Side-chain swaps in a minibinder against an AhpC/TSA domain protein

A tyrosine on a loop near the target's C terminus lies against two of the binder's helices at once. The target is an alkyl hydroperoxide reductase subunit C/thiol specific antioxidant domain-containing protein, and the binder is a three-helix minibinder of 64 residues. Every structure here is computed, and every binding outcome is inferred from those models without measurement.

Target sequence: MRADIVPGAHFPDYELTDHTRTRRRLSELQGIDPMIVVLSRGHFCPKDHQQHLELAAFYPKIAVAYTQIVTIATDNILEINEFRSSVGAQWTFLSDSGRKVQQDLDIQEYTDPHHNPMIPHTFVLEPGLVIYKIYNGYWFWGRPSPEELRQDLREVTRKIRPDWDPGAPGLRENWEGDKTQHYPYKERR

Starting binder: GLTERQKEILERARRVLAEMEPTDEQWERALRIKDEVERAGVPPEIKEGVRRAFTLAFWYLLDR

Here is the predicted structure of the unmutated complex.
Amino acid sequence: MRADIVPGAHFPDYELTDHTRTRRRLSELQGIDPMIVVLSRGHFCPKDHQQHLELAAFYPKIAVAYTQIVTIATDNILEINEFRSSVGAQWTFLSDSGRKVQQDLDIQEYTDPHHNPMIPHTFVLEPGLVIYKIYNGYWFWGRPSPEELRQDLREVTRKIRPDWDPGAPGLRENWEGDKTQHYPYKERR
Amino acid sequence: GLTERQKEILERARRVLAEMEPTDEQWERALRIKDEVERAGVPPEIKEGVRRAFTLAFWYLLDR
């Protein structure tokens, strides 16, 4: 990994082709939201497949909380479509078949020359592509669990939207009393 | 002011939040209506309030 890719730094604003053959820029996919970027070895990897099954099950929950997910894989367009479909993913997959991201981040997996994949990583990004957390999927900590990602997103939310902090005194009790208490619209009788 | 379609979408989203339970079906319902609100062209202050309401629901239903 490049020495300047660390928490607090900016993740590079890559432009890649997605699973629909559309050019996408990461900053445009993120918008004003937290974003999870998964750097995948490719569709052939059983561990990446398992990670993406878990993410697909988790996705409706974090998407409801306005979190974006993007997968970048060392795969071509056909392969990322097959991968995305096989795990039931509802988010954007980007092709790094040209190894642009792999080479720029200096994350080539030299021990697998047959596939020439990127070393798998998961990034949790604050708005503005700011790196909050980096998971190296080849190290002994491995890929993050949904619970680890949930905690990371809570801390990011607390930082960027302190008035939305679920730990604020009394807020949980008020919400449990009326789940729509903070809803901005009520139809009058 | 809000159009009748915008009012309908906002009321359906409110009902989804009011009935929200931690089941896969309810999370999928919430995701679909949240996406409808995002596309409905509602005023920015209402959109921000909806975003906050869904975010709080996510945290309180998962935070144990």

Each step swaps binder residues in the best design so far.

Q: Binder L17, in helix 1, rests on that tyrosine, target Y183. Which way does predicted affinity move with L17I?

A: It stays about level, so leucine remains. Isoleucine keeps target Y183 and adds K179 and T180, suggesting that either aliphatic side chain serves.

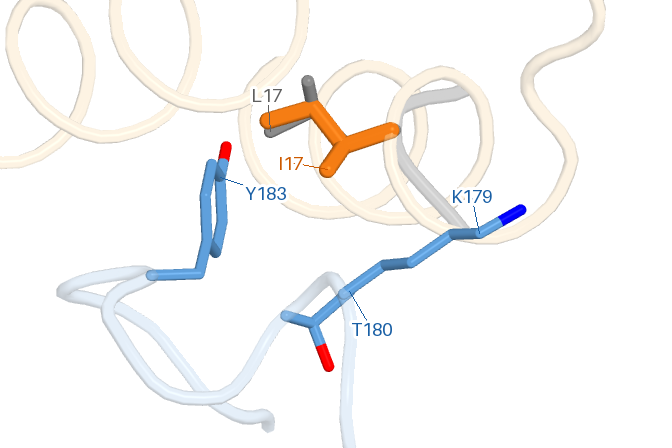
L17I, with the old side chain gray, the new one orange, and target K179, T180 and Y183 blue. Throughout, dashed lines are the polar contacts of just the one model drawn; the text counts only contacts that most of the models share.

Q: Binder loop residue M20 makes a backbone hydrogen bond to target K179. Binder R51, in helix 3, touches target I32 and Y66 and forms a salt bridge with D33. Do M20H and R51D give better affinity?

A: No, predicted affinity is far poorer. The binder cannot be placed reliably, so its new contacts are unknown. Aspartate may repel target D33, but neither swap is tested alone.

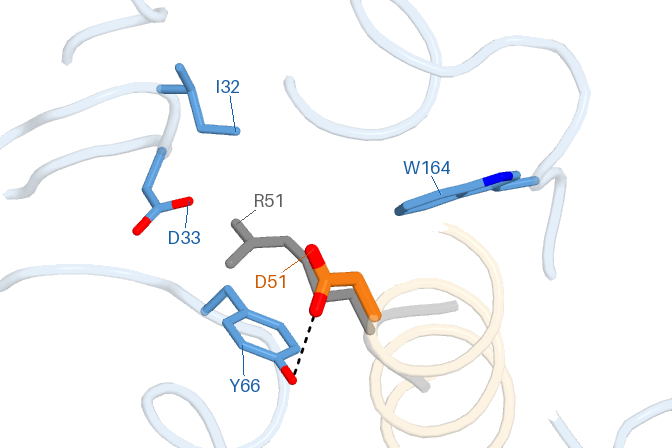
R51D beside target I32, D33, Y66 and W164.

Q: In helix 3, binder T55 touches target W164, while binder Y60 meets target P166, L171, R172 and W175 and hydrogen-bonds to the backbone there. Do T55I and Y60I help or hurt?

A: They help predicted binding, and both carry forward. Binder I55 reaches target A65, Y66 and R161, while binder I60 keeps target P166, R172 and W175. Branched nonpolar side chains may fit these surfaces better, though the credit belongs to the pair.

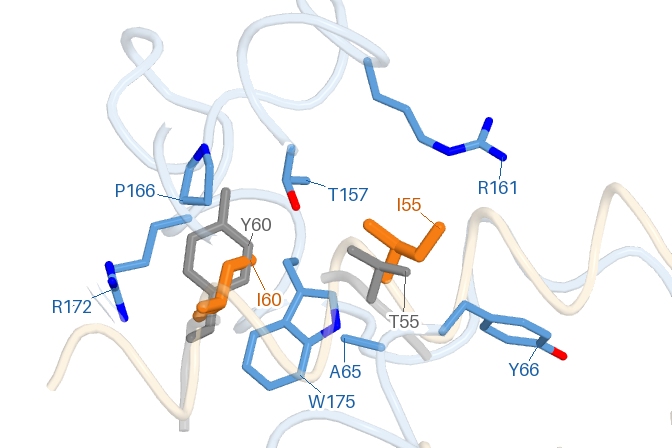
T55I and Y60I among target A65, Y66, R161, P166, R172 and W175.

Q: Binder V50, in helix 3, sits against target Y183 and P184. What is V50W likely to do to binding?

A: Diminish it, the models predict. Tryptophan finds no lasting target contact, and binder helix 1 loses contacts with target Y183 and Y185. The ring is probably too bulky here.

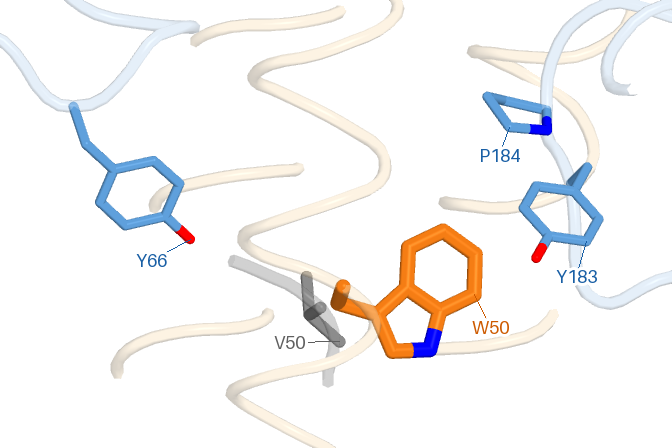
V50W beside target Y66, Y183 and P184.

Q: Binder L10, in helix 1, touches target Y185 and makes a backbone hydrogen bond to Y183, which binder V50 also touches. How do L10V and V50T change affinity?

A: They lower predicted affinity, although binder V10 touches both tyrosines and T50 hydrogen-bonds to target Y183. A shorter side chain at 10 or a more polar one at 50 could weaken the packing.

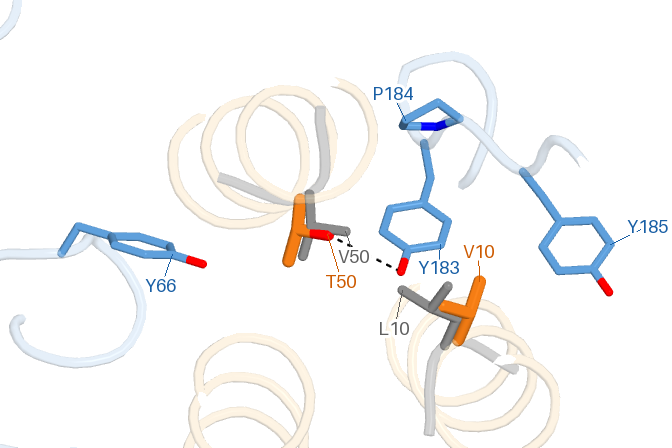
L10V and V50T near target Y183, P184 and Y185.

Q: Binder I60 lies against target P166, R172 and W175. Which way does predicted affinity move with I60K?

A: Downward. Lysine hydrogen-bonds to the backbone of target P166 and touches L171, R172 and W175. Its positive charge may be unwelcome beside arginine and nonpolar groups.

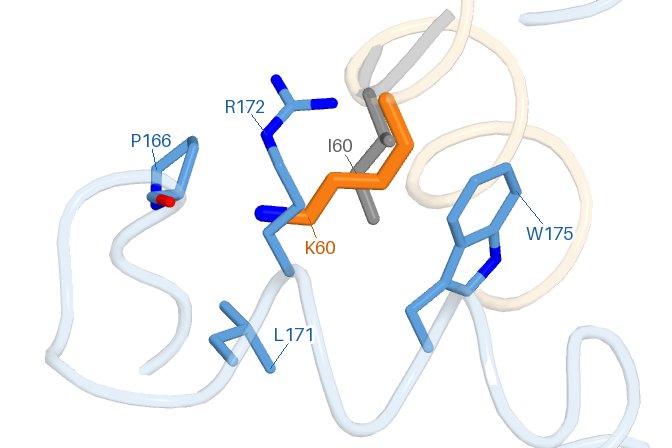
I60K among target P166, L171, R172 and W175.

Q: Binder F58, in helix 3, contacts target V64. Does F58Y give better affinity than the best design so far?

A: No, modelled affinity is poorer. The ring now meets target A65 instead, and its added hydroxyl may be costly on this nonpolar patch.

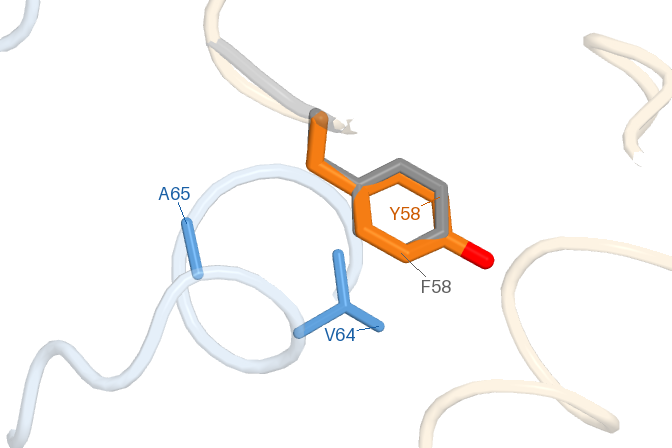
F58Y beside target V64 and A65.

Q: Binder I55 touches target A65, Y66 and R161, and binder I60 touches target P166, R172 and W175. Do I55T and I60L help or hurt?

A: They hurt predicted binding. Leucine keeps the same partners, while threonine trades target Y66 and R161 for W164. That hints at poorer packing at 55, but leucine's shape could also matter.

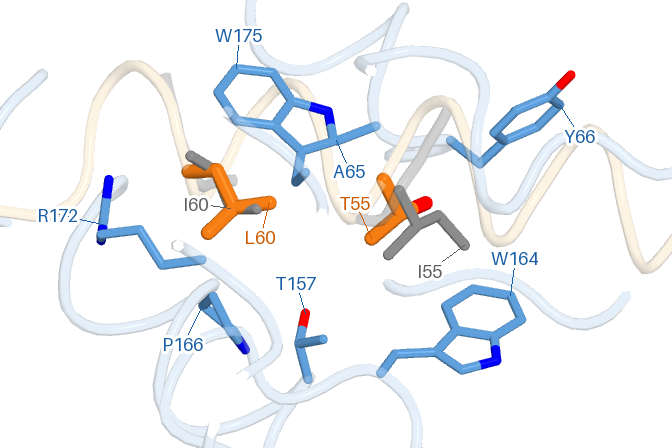
I55T and I60L among target A65, Y66, W164, P166, R172 and W175.

Q: Binder A57, in helix 3, touches target W175. What is A57T likely to do to binding?

A: Enhance it, by prediction, and the swap carries forward. Threonine still meets target W175 and may cover its ring more fully. Elsewhere, binder R51 gains a hydrogen bond to the backbone of target I32. The contacts alone do not settle the cause.

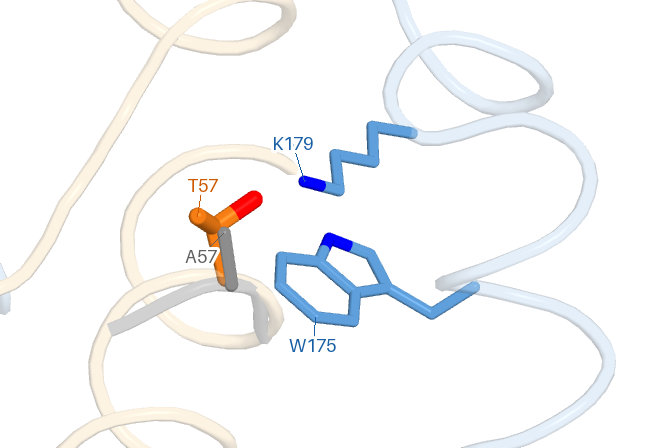
A57T beside target W175 and K179.

Q: Binder G1, at the N terminus, has no stable target contact, and G49, in helix 3, grazes target H182 and P184. How do G1M and G49A change affinity?

A: Predicted affinity is about unchanged, and neither is kept. Methionine finds no partner, while alanine settles against target P184, perhaps too small an addition to matter.

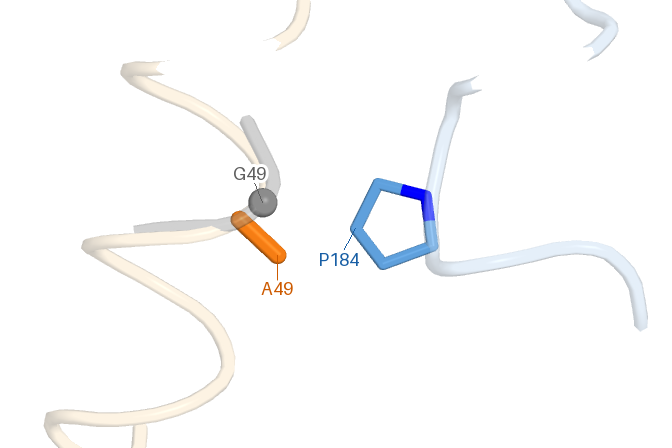
G49A beside target P184.

Q: Binder L17 touches target Y183. Binder W59, in helix 3, lies among target R150, L153, R154, T157 and W164, hydrogen-bonding to T157. Which way does predicted affinity move with L17I and W59F?

A: Downward. Isoleucine keeps target Y183. Phenylalanine gains target P166 but loses R150, W164 and the hydrogen bond, making it the likelier cause.

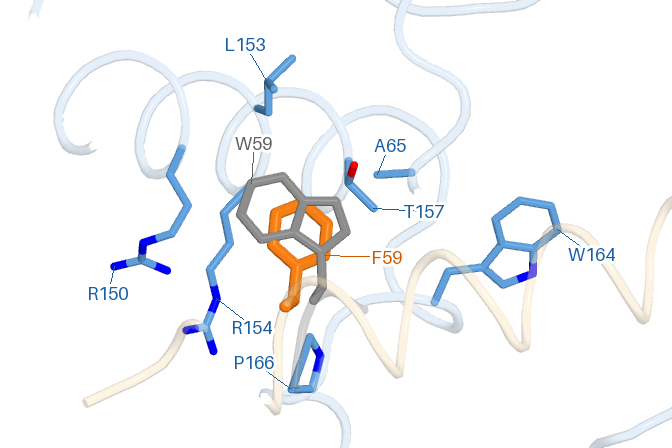
W59F among target R150, L153, R154, T157, W164 and P166.

Q: Binder M20 now has no regular partner, while W59 occupies the pocket around target L153 and T157. Do M20D and W59F give better affinity?

A: No, computed affinity is poorer. Aspartate forms a salt bridge with target K179, while phenylalanine gives up target R150, T157 and W164 for A65 and P166. The new charge pair apparently cannot offset the smaller ring.

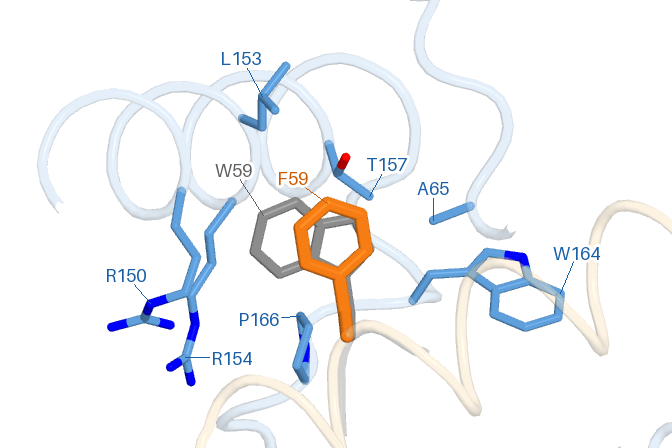
W59F with target A65, L153, R154, T157 and P166.

Q: Binder L17 rests on target Y183, and binder G49 brushes target H182 and P184. Do L17I and G49A help or hurt?

A: Neither, in the prediction, so they are left behind. Isoleucine touches target K179 and Y183, and alanine touches P184. Both positions seem to tolerate modest nonpolar changes.

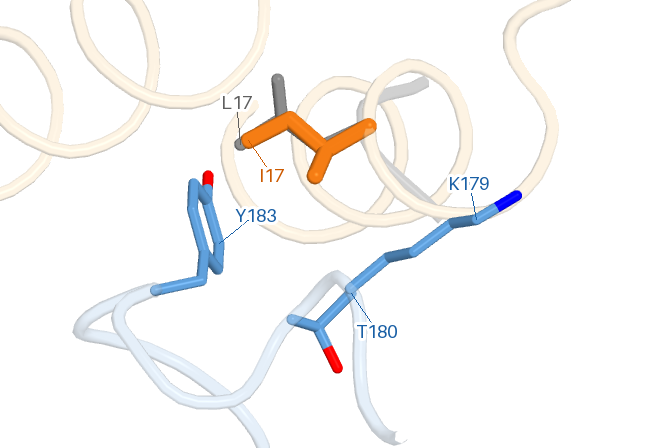
L17I beside target K179, T180 and Y183.

Q: Binder W59 spans target R150, L153, R154 and W164 and hydrogen-bonds to T157. What is W59F alone likely to do to binding?

A: It is predicted to diminish it. Phenylalanine touches target L153, R154, T157 and P166. This step isolates the swap, and the loss probably reflects tryptophan's broader ring and its NH donor.

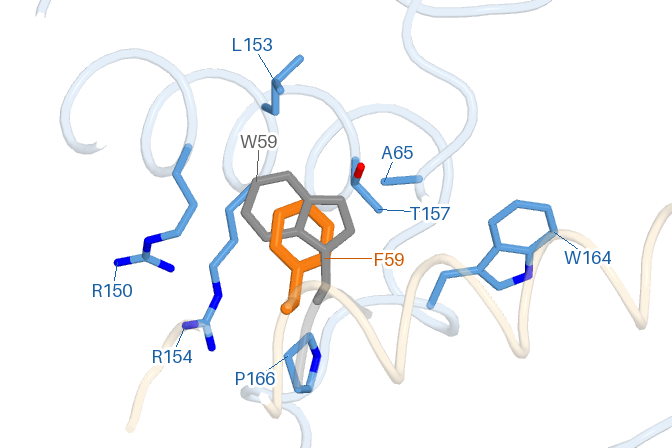
W59F near target R150, L153, R154, T157, W164 and P166.

Q: Binder R51 engages target I32, D33 and Y66, and binder W59 fills its pocket beside target T157. How do R51S and W59Y change affinity?

A: They lower predicted affinity sharply. Serine touches target Y66 and W164 but loses I32 and the D33 salt bridge. Tyrosine meets target A65, L153, R154 and P166 without bonding to T157. Both losses plausibly contribute.

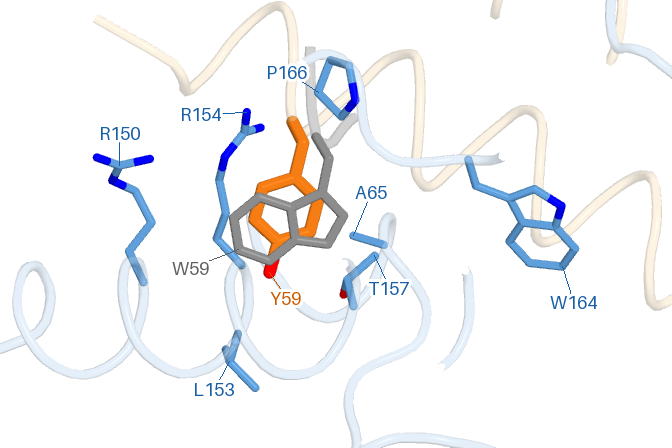
W59Y among target A65, L153, R154, T157 and P166.

Q: Binder L2, in the opening loop, leans on target Y185. Which way does predicted affinity move with L2I?

A: It stays roughly put, and leucine remains. Isoleucine touches the same tyrosine, apparently offering an equivalent surface.

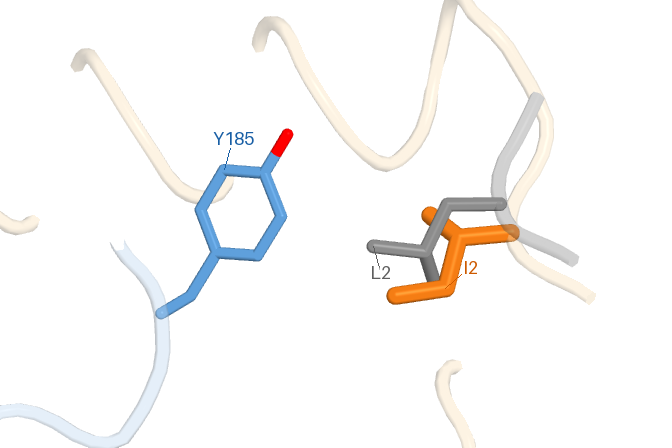
L2I beside target Y185.

Q: Binder L2 touches target Y185, and binder W27, in helix 2, covers target K61 and V64. Do L2I and W27D give better affinity?

A: No, predicted affinity is poorer. Isoleucine keeps its contact. Aspartate touches target P60 and forms a salt bridge with K61, but loses V64. Since L2I alone makes little difference, the missing tryptophan surface is the likely cause.

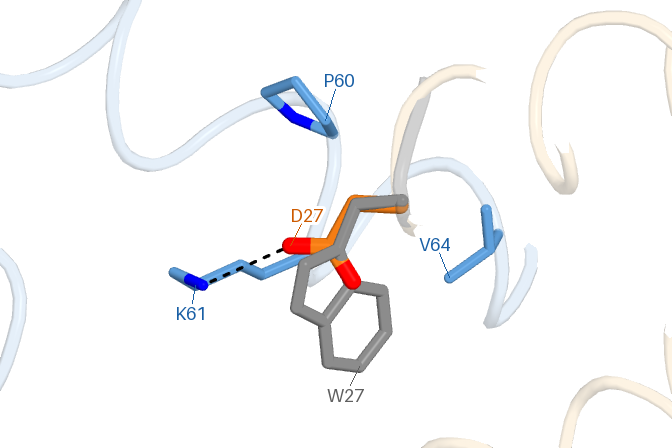
W27D beside target P60, K61 and V64.

Q: In helix 1, binder K7 touches target Y185, and binder E11 sits near the similarly charged target E187. Do K7A and E11R help or hurt?

A: Neither, by prediction, and they are not kept. Arginine hydrogen-bonds to target Y185 and touches E187, while alanine scarcely reaches Y185. A gain and a loss may cancel.

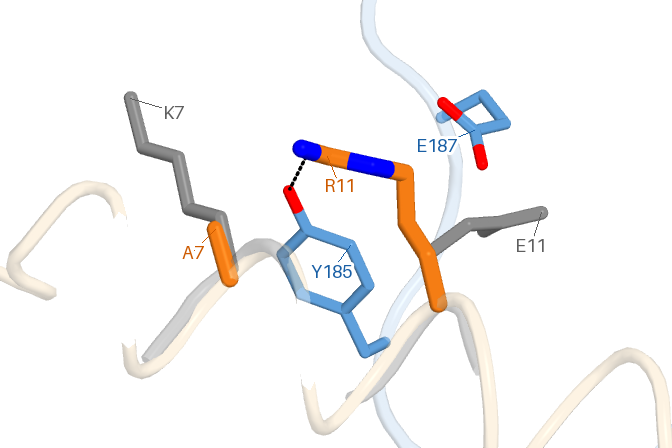
K7A and E11R beside target Y185 and E187.

The best design overall carries T55I, A57T and Y60I. Its interface is modelled with confidence, and it is predicted to bind far better than the starting design.

Final binder: GLTERQKEILERARRVLAEMEPTDEQWERALRIKDEVERAGVPPEIKEGVRRAFILTFWILLDR

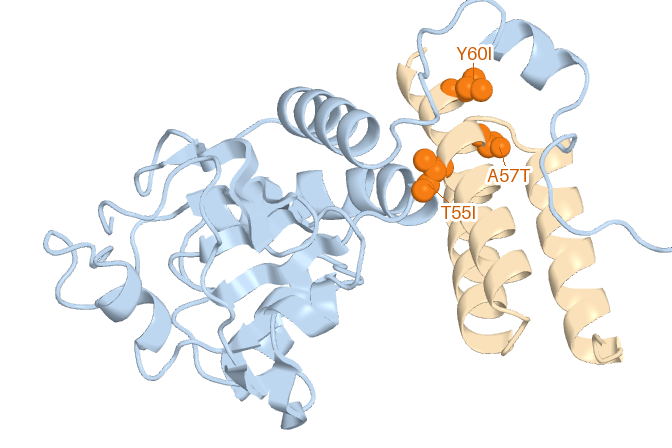
The whole final complex, with the target pale blue, the binder pale orange, and side chains that differ from the start as orange spheres.

The predictions favor an interface carried mainly by binder helix 3. They prefer tryptophan at 59, for its broad ring and hydrogen bond to target T157, and compact branched side chains nearby: valine at 50, threonine at 57, and isoleucines at 55 and 60 as a pair. Arginine at 51, facing target D33, looks worth keeping, though it is never swapped alone. Binder F58 and W27 supply aromatic cover for target V64, while helix 1 lies along target Y183 and Y185, with leucine or isoleucine serving at binder positions 2 and 17.

The predictions disfavor a smaller ring at binder position 59, a bulky one at 50, a hydroxyl on the ring at 58, lysine at 60, and trading the tryptophan at 27 for a salt bridge.